Designing a minibinder against a DUF4160 protein

The target is a DUF4160 domain-containing protein from Bifidobacterium.

Target sequence: MPEIWFEDVAGYEFYVTSNDGGHGVHFHIKRNNSYRLARFVLTADGDVVVDSTTLDAKTTRKIQLYIRRNWNGFVQAWRSFFGNCHFDK

Starting binder, the first template: QPPLLVLRAGGGGLGSPRARRRFNRRFSRLLRRVIRDPAALTPEDLRSFSRDEVVAMFFHLNNMIVKTGISPALARRVQNRFFAVLSERMRELQ

Folding the sequences together gives this model.
Amino acid sequence: MPEIWFEDVAGYEFYVTSNDGGHGVHFHIKRNNSYRLARFVLTADGDVVVDSTTLDAKTTRKIQLYIRRNWNGFVQAWRSFFGNCHFDK
Amino acid sequence: QPPLLVLRAGGGGLGSPRARRRFNRRFSRLLRRVIRDPAALTPEDLRSFSRDEVVAMFFHLNNMIVKTGISPALARRVQNRFFAVLSERMRELQ
């Protein structure tokens, strides 16, 4: 079985804060101590929308595709942390 | 406010490249077992994985399942069971 690595988006971190729990499923991007680099919103139909980004288009697209490819996992992580979820889109 | 949940896409929370390769091998072995018997997976099976590794499984599971080439119906059963157990394990770790 081939190895799977996160190298396409290496160095970026997805995060949520306590203030996020009342909103539709989304994730913020950080790198080291640089927060709020981008915001991605997950849609009920299995897609991902770029809400905001400070990153270049290529990097933003890579992260967007990574989240979309793993949509179920991101949603389940959100539900696991907040106990519920809904989609704003 | 400080982050409440930090999910490291590049495996940064898993440490060195060696640690990431070890995680991938152990996760792959576990996945092959679950494919043979999805109902047997329990939170105890995740005990040897760190919190960061359990979090990484949420992000990585679908990519791993796709590479196995199993049928869509079996893939769904494996994914559903894995996410149920991952969620239970995360509650234990809180």
């Amino acid at each position: 079985m081939p190895e799977i690595w996160f190298e396409d988006v290496a160095g970026y971190e997805f995060y949520v804060t306590s203030n996020d729990g009342g909103h539709g499923v989304h994730f913020h991007i950080k790198r080291n101590n640089s927060y709020r680099l981008a915001r991605f919103v997950l849609t009920a139909d299995g897609d991902v929308v770029v809400d905001s980004t400070t990153l270049d288009a290529k990097t933003t697209r890579k992260i967007q595709l990574y989240i979309r490819r793993n949509w179920n996992g991101f949603v389940q992580a959100w539900r696991s942390f907040f106990g519920n979820c809904h989609f704003d889109k | 406010q400080p982050p409440l949940l930090v999910l490291r896409a590049g495996g940064g929370g898993l440490g060195s490249p060696r640690a990431r390769r070890r995680f991938n091998r152990r996760f792959s072995r576990l996945l092959r077992r679950v494919i043979r018997d999805p109902a047997a997976l329990t939170p105890e099976d995740l005990r040897s994985f760190s919190r960061d590794e359990v979090v990484a499984m949420f992000f990585h599971l679908n990519n791993m399942i796709v590479k196995t080439g199993i049928s869509p119906a079996l893939a769904r059963r494996v994914q559903n069971r894995f996410f149920a157990v991952l969620s239970e394990r995360m509650r234990e770790l809180q």

All structures here are computed, and every effect on binding is an estimate untested by experiment.

1. The binder receives p.Gly11Val + p.Arg20Phe + p.Asn63Tyr + p.Gln79Leu. In the template, Gly11 has no lasting contact, Arg20 rests on target Trp5, Asn63 grazes target Ile4, Arg69 and Asn70, and Gln79 hydrogen-bonds to target Asn72. The predicted result for binding is a loss relative to the template. The new side chains at 11, 20 and 63 reach the target's N-terminal segment, but Leu79 cannot hydrogen-bond, and binder His60 and Asn62 lose bonds to the target backbone. The added nonpolar contacts probably fail to repay these losses.

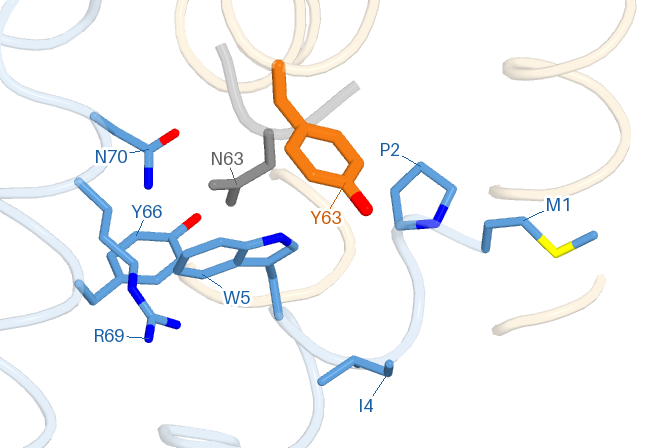
Binder mutation p.Asn63Tyr near target Ile4, Arg69 and Asn70, with the old side chain gray, the new one orange and target residues blue. Only one of the repeated predictions is pictured each time, with dashes for its possible hydrogen bonds; the text counts only contacts that most of the models share.

2. Next comes p.Leu7Arg + p.Arg21Ile + p.Asn24Phe + p.Phe58Ser. Binder Leu7 pairs its backbone with target Phe14 and lies against that ring and target Phe27. Arg21 brushes target Glu3, Asn24 meets target Ile4, and Phe58 covers target Gln76, Ala77 and Ser80. The outcome is a binder likely much looser than the template. No reliable complex emerges. Placing a charge among aromatic rings and removing the ring at 58 are both plausible causes.

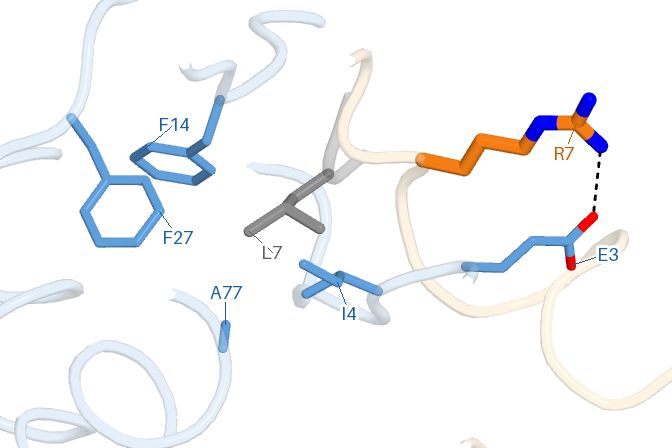
Binder mutation p.Leu7Arg with target Phe14 and Phe27.

3. In p.Leu4Gln + p.Leu5Phe, both original leucines make backbone hydrogen bonds with target Val16 and contact target Phe81, while Leu4 also meets target Thr17 and Ser18. The pair appears inconsequential for predicted binding. Phe5 preserves the leucine's contacts, whereas Gln4 keeps only target Thr17 and Ser18, suggesting that leucine at 4 is dispensable.

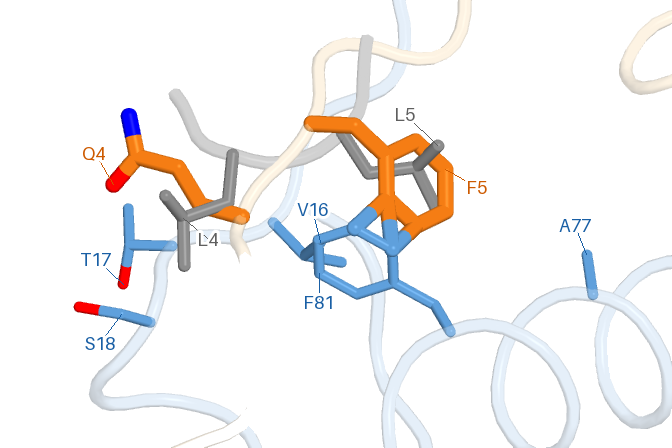
Binder mutations p.Leu4Gln + p.Leu5Phe beside target Val16, Thr17, Ser18 and Phe81.

4. The mutations p.Leu7Phe + p.Phe59Met alter binder Leu7, against target Phe14 and Phe27, and binder Phe59, against target Phe74. Together they are expected to raise affinity. Phe7 now meets target Val16, Phe27 and Phe81. Met59 reaches target Phe14, Phe27 and Phe74, and its backbone hydrogen-bonds to target Tyr66. A flexible methionine may fit among these rings better than a rigid phenylalanine, though the mutations are not tested separately. This variant becomes the template.

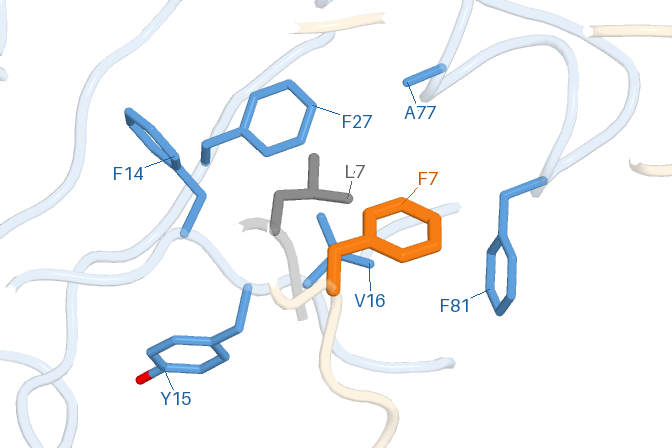
Binder mutation p.Leu7Phe among target Phe14, Val16, Phe27 and Phe81.

5. The variant p.Arg20Tyr + p.Phe23Trp changes the binder's first helix, where Arg20 now has no stable partner and Phe23 leans on target Trp5. The computed result is parity with the template. Tyr20 finds target Phe6 while Trp23 loses its hold, so one aromatic contact may simply offset another.

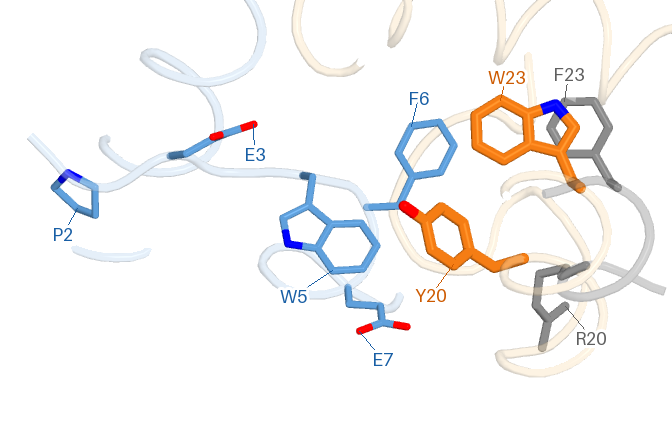
Binder mutations p.Arg20Tyr + p.Phe23Trp near target Trp5 and Phe6.

6. Consider p.Gly10Ala + p.Asn62His. Binder Gly10 skims target Trp5 and Phe6, and Asn62 hydrogen-bonds to the backbone of target Arg69 and, through its own backbone, to target Asn70. The variant likely binds far more loosely than the template. His62 rests on target Asn72 instead. Nearby binder residues gain hydrogen bonds, but Met59 loses its bond to target Tyr66, and binder Gln79 and Phe83 leave target Asn72. The larger ring may disturb this polar network, or the loop may need glycine's flexibility.

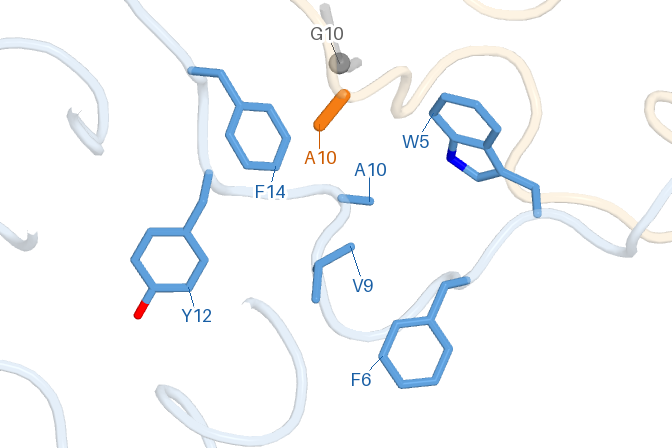
Binder mutation p.Gly10Ala near target Trp5, Phe6, Val9 and Ala10.

7. The pair p.Pro2Val + p.Arg51Val replaces binder residues that only brush target Ser18 and Phe81, respectively. In the model it appears strongly detrimental to binding. Val2 stays peripheral, Val51 has no persistent contact, and binder Met59 loses its backbone bond to target Tyr66. These small changes do not explain so large an effect.

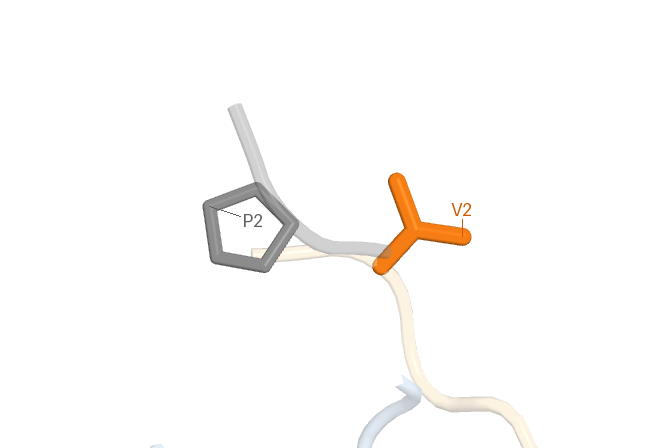
Binder mutation p.Pro2Val, with the old binder laid onto the new pose and no target residue close enough to draw.

8. In p.Leu4Met + p.Ala9Ser + p.Pro17Gly + p.Phe58Arg, binder Leu4 starts against target Thr17, Ala9 lies loosely by target Trp5, Phe6 and Phe14, Pro17 has no regular partner, and Phe58 sits on target Gln76 and Ala77. The set is expected to lower affinity sharply. The model cannot place the binder with confidence. Losing Phe58 is again a suspect, although glycine at 17 could also destabilize the binder's first helix.

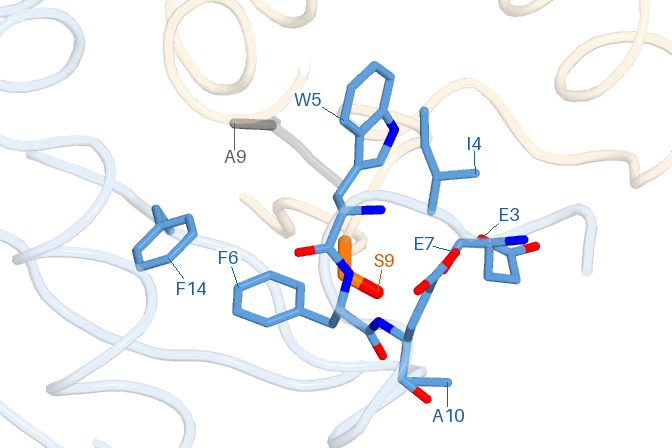
Binder mutation p.Ala9Ser near target Trp5, Phe6 and Phe14, with the variant laid onto the earlier design's pose.

9. With p.Phe23Leu + p.Lys67Arg, the binder changes at Phe23, which contacts target Trp5, and at Lys67, which has no consistent contact. The predicted result is a large loss relative to the template, and the binding geometry becomes uncertain. Since tryptophan at 23 is tolerated in variant 5 without holding the target, an aromatic ring there might support the binder's own fold.

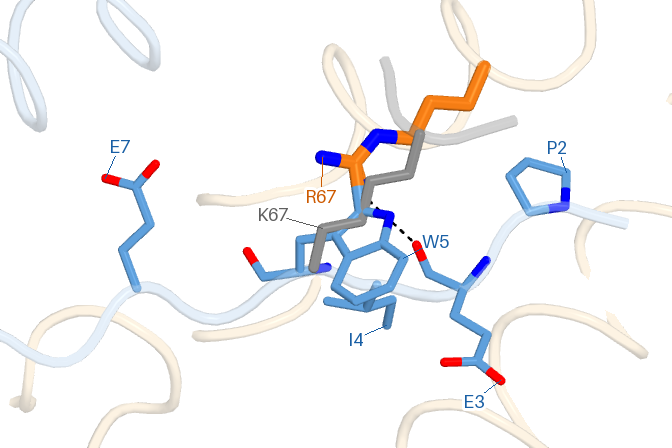
Binder mutation p.Lys67Arg near target Glu3, Ile4 and Trp5.

10. Now take p.Pro2Arg + p.Leu5Asn + p.Asn63Asp + p.Lys67Arg. Binder Pro2 grazes target Ser18, Leu5 meets target Phe81, Asn63 hydrogen-bonds to target Arg69 and Asn70, and Lys67 is unengaged. The outcome is a binder likely tighter than the template. Asp63 forms a salt bridge with target Arg69 while retaining the bonds to Asn70, and Asn5 pairs its backbone with target Val16. Arg2 and Arg67 make only glancing contact. Charge complementarity at 63 is the most evident explanation, though not an isolated one, and Arg67 alone seems unlikely to account for variant 9. All four mutations enter the template.

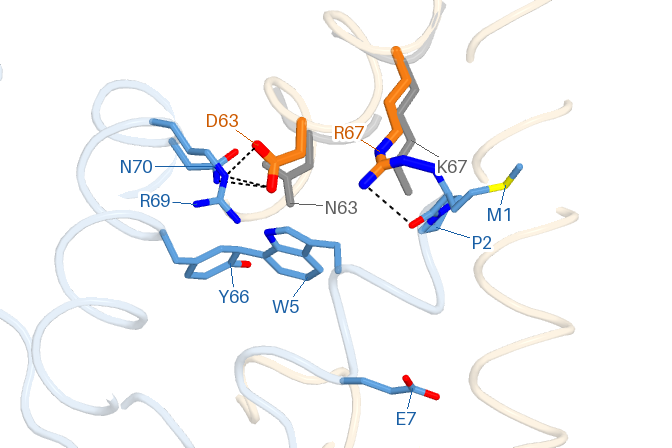
Binder mutations p.Asn63Asp + p.Lys67Arg with target Trp5, Arg69 and Asn70.

11. The next variant is p.Gln1Thr + p.Asn5Tyr + p.Phe7Trp + p.Asn62Thr. Binder Gln1 hydrogen-bonds to target Ser18 and Asn19, Asn5 and Phe7 pair with the backbone of target Val16 and Phe14, and Asn62 bonds to the backbone of target Arg69. The set appears detrimental to modeled binding. Tyr5 and Trp7 preserve the pairing, but Thr1 bonds only to target Asn19, and Thr62 loses its hydrogen bond. As in variant 6, asparagine's reach and geometry at 62 may be hard to replace.

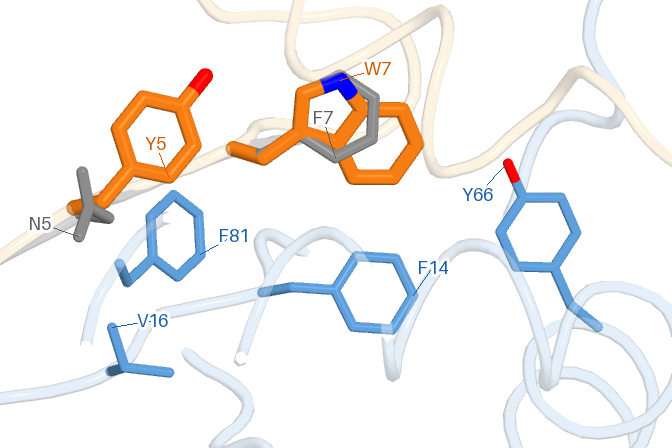
Binder mutations p.Asn5Tyr + p.Phe7Trp beside target Phe14, Val16 and Phe81.

12. In p.Pro3Val + p.His60Tyr, binder Pro3 starts against target Tyr15 and Tyr35, while His60 nestles among target Trp5, Phe6 and Tyr66 and hydrogen-bonds to the last. The pair is expected to leave affinity intact. Both replacements keep the nonpolar contacts, which may be why losing the bond to target Tyr66, and binder Asn5's backbone bond, costs little.

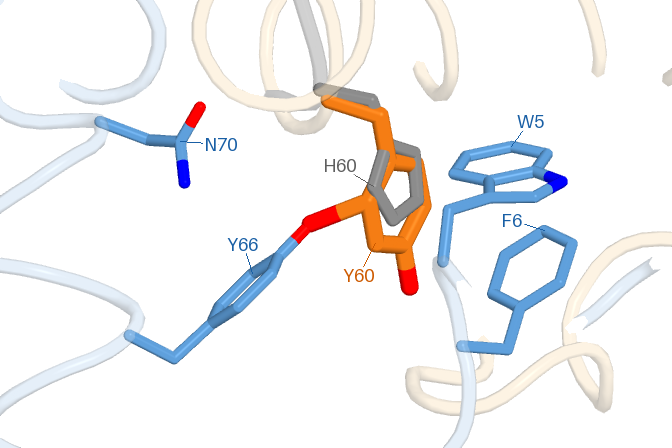
Binder mutation p.His60Tyr among target Trp5, Phe6 and Tyr66.

13. The variant p.Leu4Ala + p.His60Asn shortens that same histidine along with binder Leu4, which pairs with target Val16 and contacts target Thr17, Ser18 and Phe82. The computed result is a gain over the template. Asn60 keeps the contact with target Trp5 and the bond to Tyr66. Ala4 makes little contact, but its neighbors rearrange: binder Arg2 reaches target Tyr35, and binder Asn5 trades target Val16 and Phe81 for a hydrogen bond to Ser18. Smaller side chains may let the binder settle differently, although the contacts do not clearly explain the gain. Both mutations are carried forward.

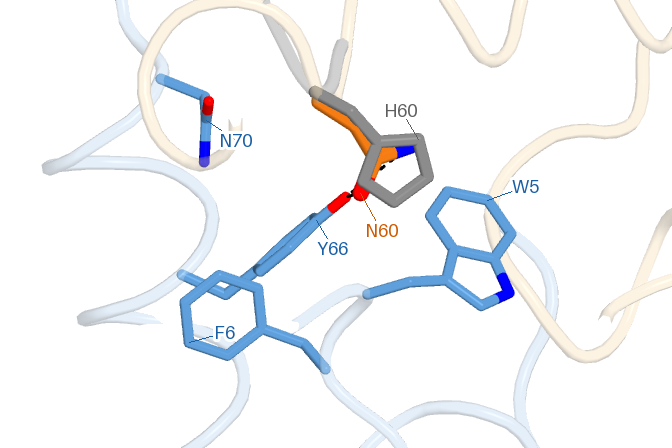
Binder mutation p.His60Asn with target Trp5, Phe6 and Tyr66.

14. Consider p.Val6Ile + p.Leu14Met + p.Val55Leu + p.Leu61His. Binder Val6 lies against target Tyr15 and Tyr35, Leu14 against target Trp5, and Val55 against target Phe81, while Leu61 skims target Asn70. The variant likely binds much more weakly than the template. No dependable arrangement of the chains is found. Extra bulk at 6 or 55 might crowd the interface, or a polar ring at 61 might unsettle the binder's fold.

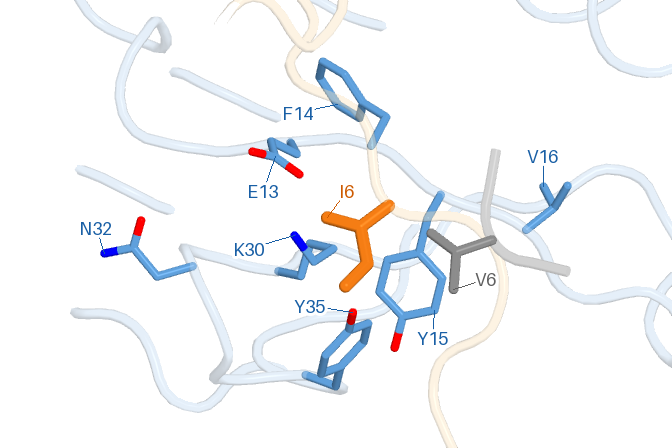
Binder mutation p.Val6Ile near target Tyr15 and Tyr35, with the variant laid onto the earlier design's pose.

15. In p.Ala4Val + p.Gly10Tyr + p.Leu61Phe + p.Asp63Asn, the original residues at 4, 10 and 61 contact the target only lightly, whereas Asp63 forms the salt bridge to target Arg69 and bonds to target Asn70. The combination appears harmful to predicted binding. Asn63 keeps a hydrogen bond to target Asn70 but loses the bridge, the other replacements add no firm contact, and binder Phe7 loses its backbone bond to target Val16. This supports a negative charge at 63 without isolating its effect.

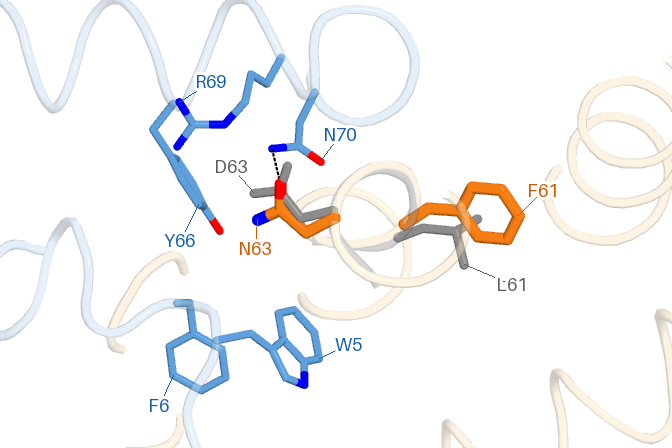
Binder mutations p.Leu61Phe + p.Asp63Asn near target Arg69 and Asn70.

16. The pair p.Phe7Tyr + p.Met90Tyr replaces binder Phe7, which meets target Val16 and Phe81, and binder Met90, which meets target Ser80 and Phe81. Affinity is expected to stay about the same. Tyr7 keeps target Val16 but leaves Phe81, Tyr90 reproduces methionine's contacts, and binder Gly10 gains a backbone bond to target Phe14. Both sites seem to have room for tyrosine.

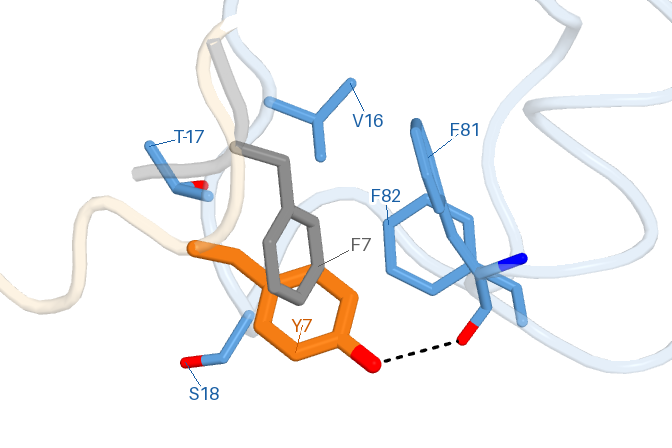
Binder mutation p.Phe7Tyr near target Val16 and Phe81, with the old binder laid onto the new pose.

17. With p.Asn24Trp + p.Phe83Ser, the binder changes at Asn24, loosely beside target Glu3 and Trp5, and at Phe83, spread over target Asn72, Gly73 and Gln76. The predicted result is a large loss relative to the template. Trp24 reaches target Pro2 and Phe6, but Ser83 makes no lasting contact, and binder Phe58 slips off target Ala77 and Ser80. The two phenylalanines probably cover this target helix together, though bulk at 24, also present in variant 2, may contribute.

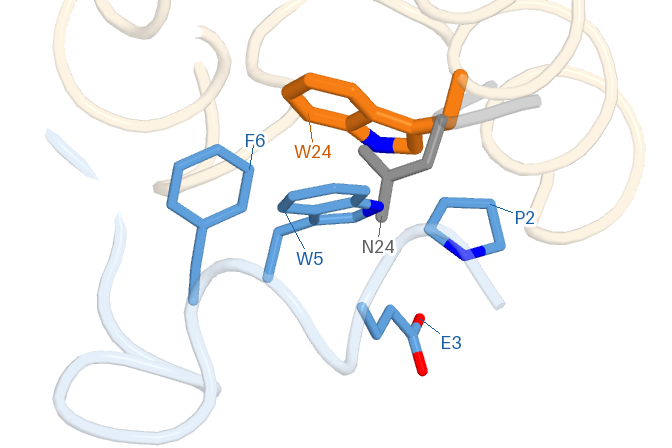
Binder mutation p.Asn24Trp near target Pro2, Glu3, Trp5 and Phe6.

18. In p.Pro3Leu + p.Arg8His + p.Arg20Gln + p.Phe58His, binder Pro3 starts against target Tyr15, Thr17 and Tyr35. Arg8 lies by target Glu13 and the like-charged Lys30, Arg20 grazes target Trp5, and Phe58 covers target Gln76, Ala77 and Ser80. The outcome is a binder likely far looser than the template. His8 hydrogen-bonds to target Glu13, but Leu3 keeps only target Tyr35, and His58 loses target Ser80. A smaller, more polar ring at 58 plausibly covers the helix less well.

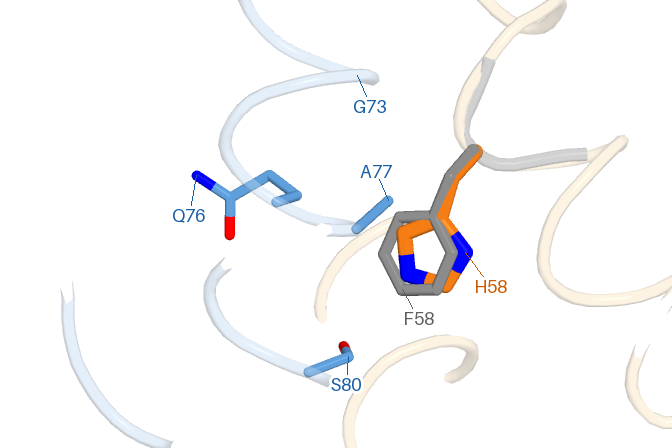
Binder mutation p.Phe58His against target Gln76, Ala77 and Ser80.

The best design is variant 13, which accumulates the mutations of variants 4, 10 and 13. It is predicted to bind far better than the starting binder, with a confidently modeled interface.

Final sequence: QRPANVFRAGGGGLGSPRARRRFNRRFSRLLRRVIRDPAALTPEDLRSFSRDEVVAMFMNLNDMIVRTGISPALARRVQNRFFAVLSERMRELQ

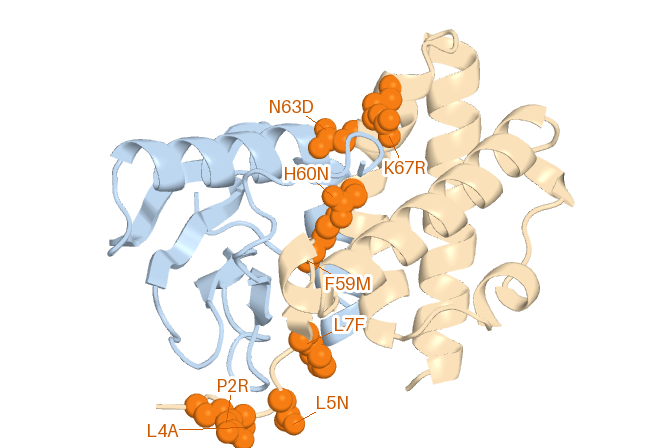
The whole final complex, with the target pale blue, the binder pale orange and side chains that differ from the start as orange spheres.

The predictions favor a binder that pairs its backbone, at positions 7 and 9, with target Val16 and Phe14, and fills the neighboring hydrophobic surface. Phenylalanine or tyrosine suits binder position 7, and methionine at 59 fits among target Phe14, Phe27 and Phe74. Binder Phe58 and Phe83 cover the target helix from Asn72 to Ser80. Compact nonpolar residues at 3 and 6 meet target Tyr15 and Tyr35, while binder Val55 and Met90 meet target Phe81.

On the polar side, the predictions favor aspartate at binder position 63 opposite target Arg69, asparagine at 62 for that arginine's backbone, and asparagine at 60 for target Tyr66. Alanine suffices at 4, with Asn5 bonding to target Ser18.

They disfavor variants that put a charge at binder position 7, replace Phe58 or Phe83 with polar residues, replace Asn62 or Gly10, or remove the charge at 63. Added bulk toward the target's N-terminal segment brings contacts but no predicted gain. Because every variant combines mutations, each of these single-position preferences remains an inference.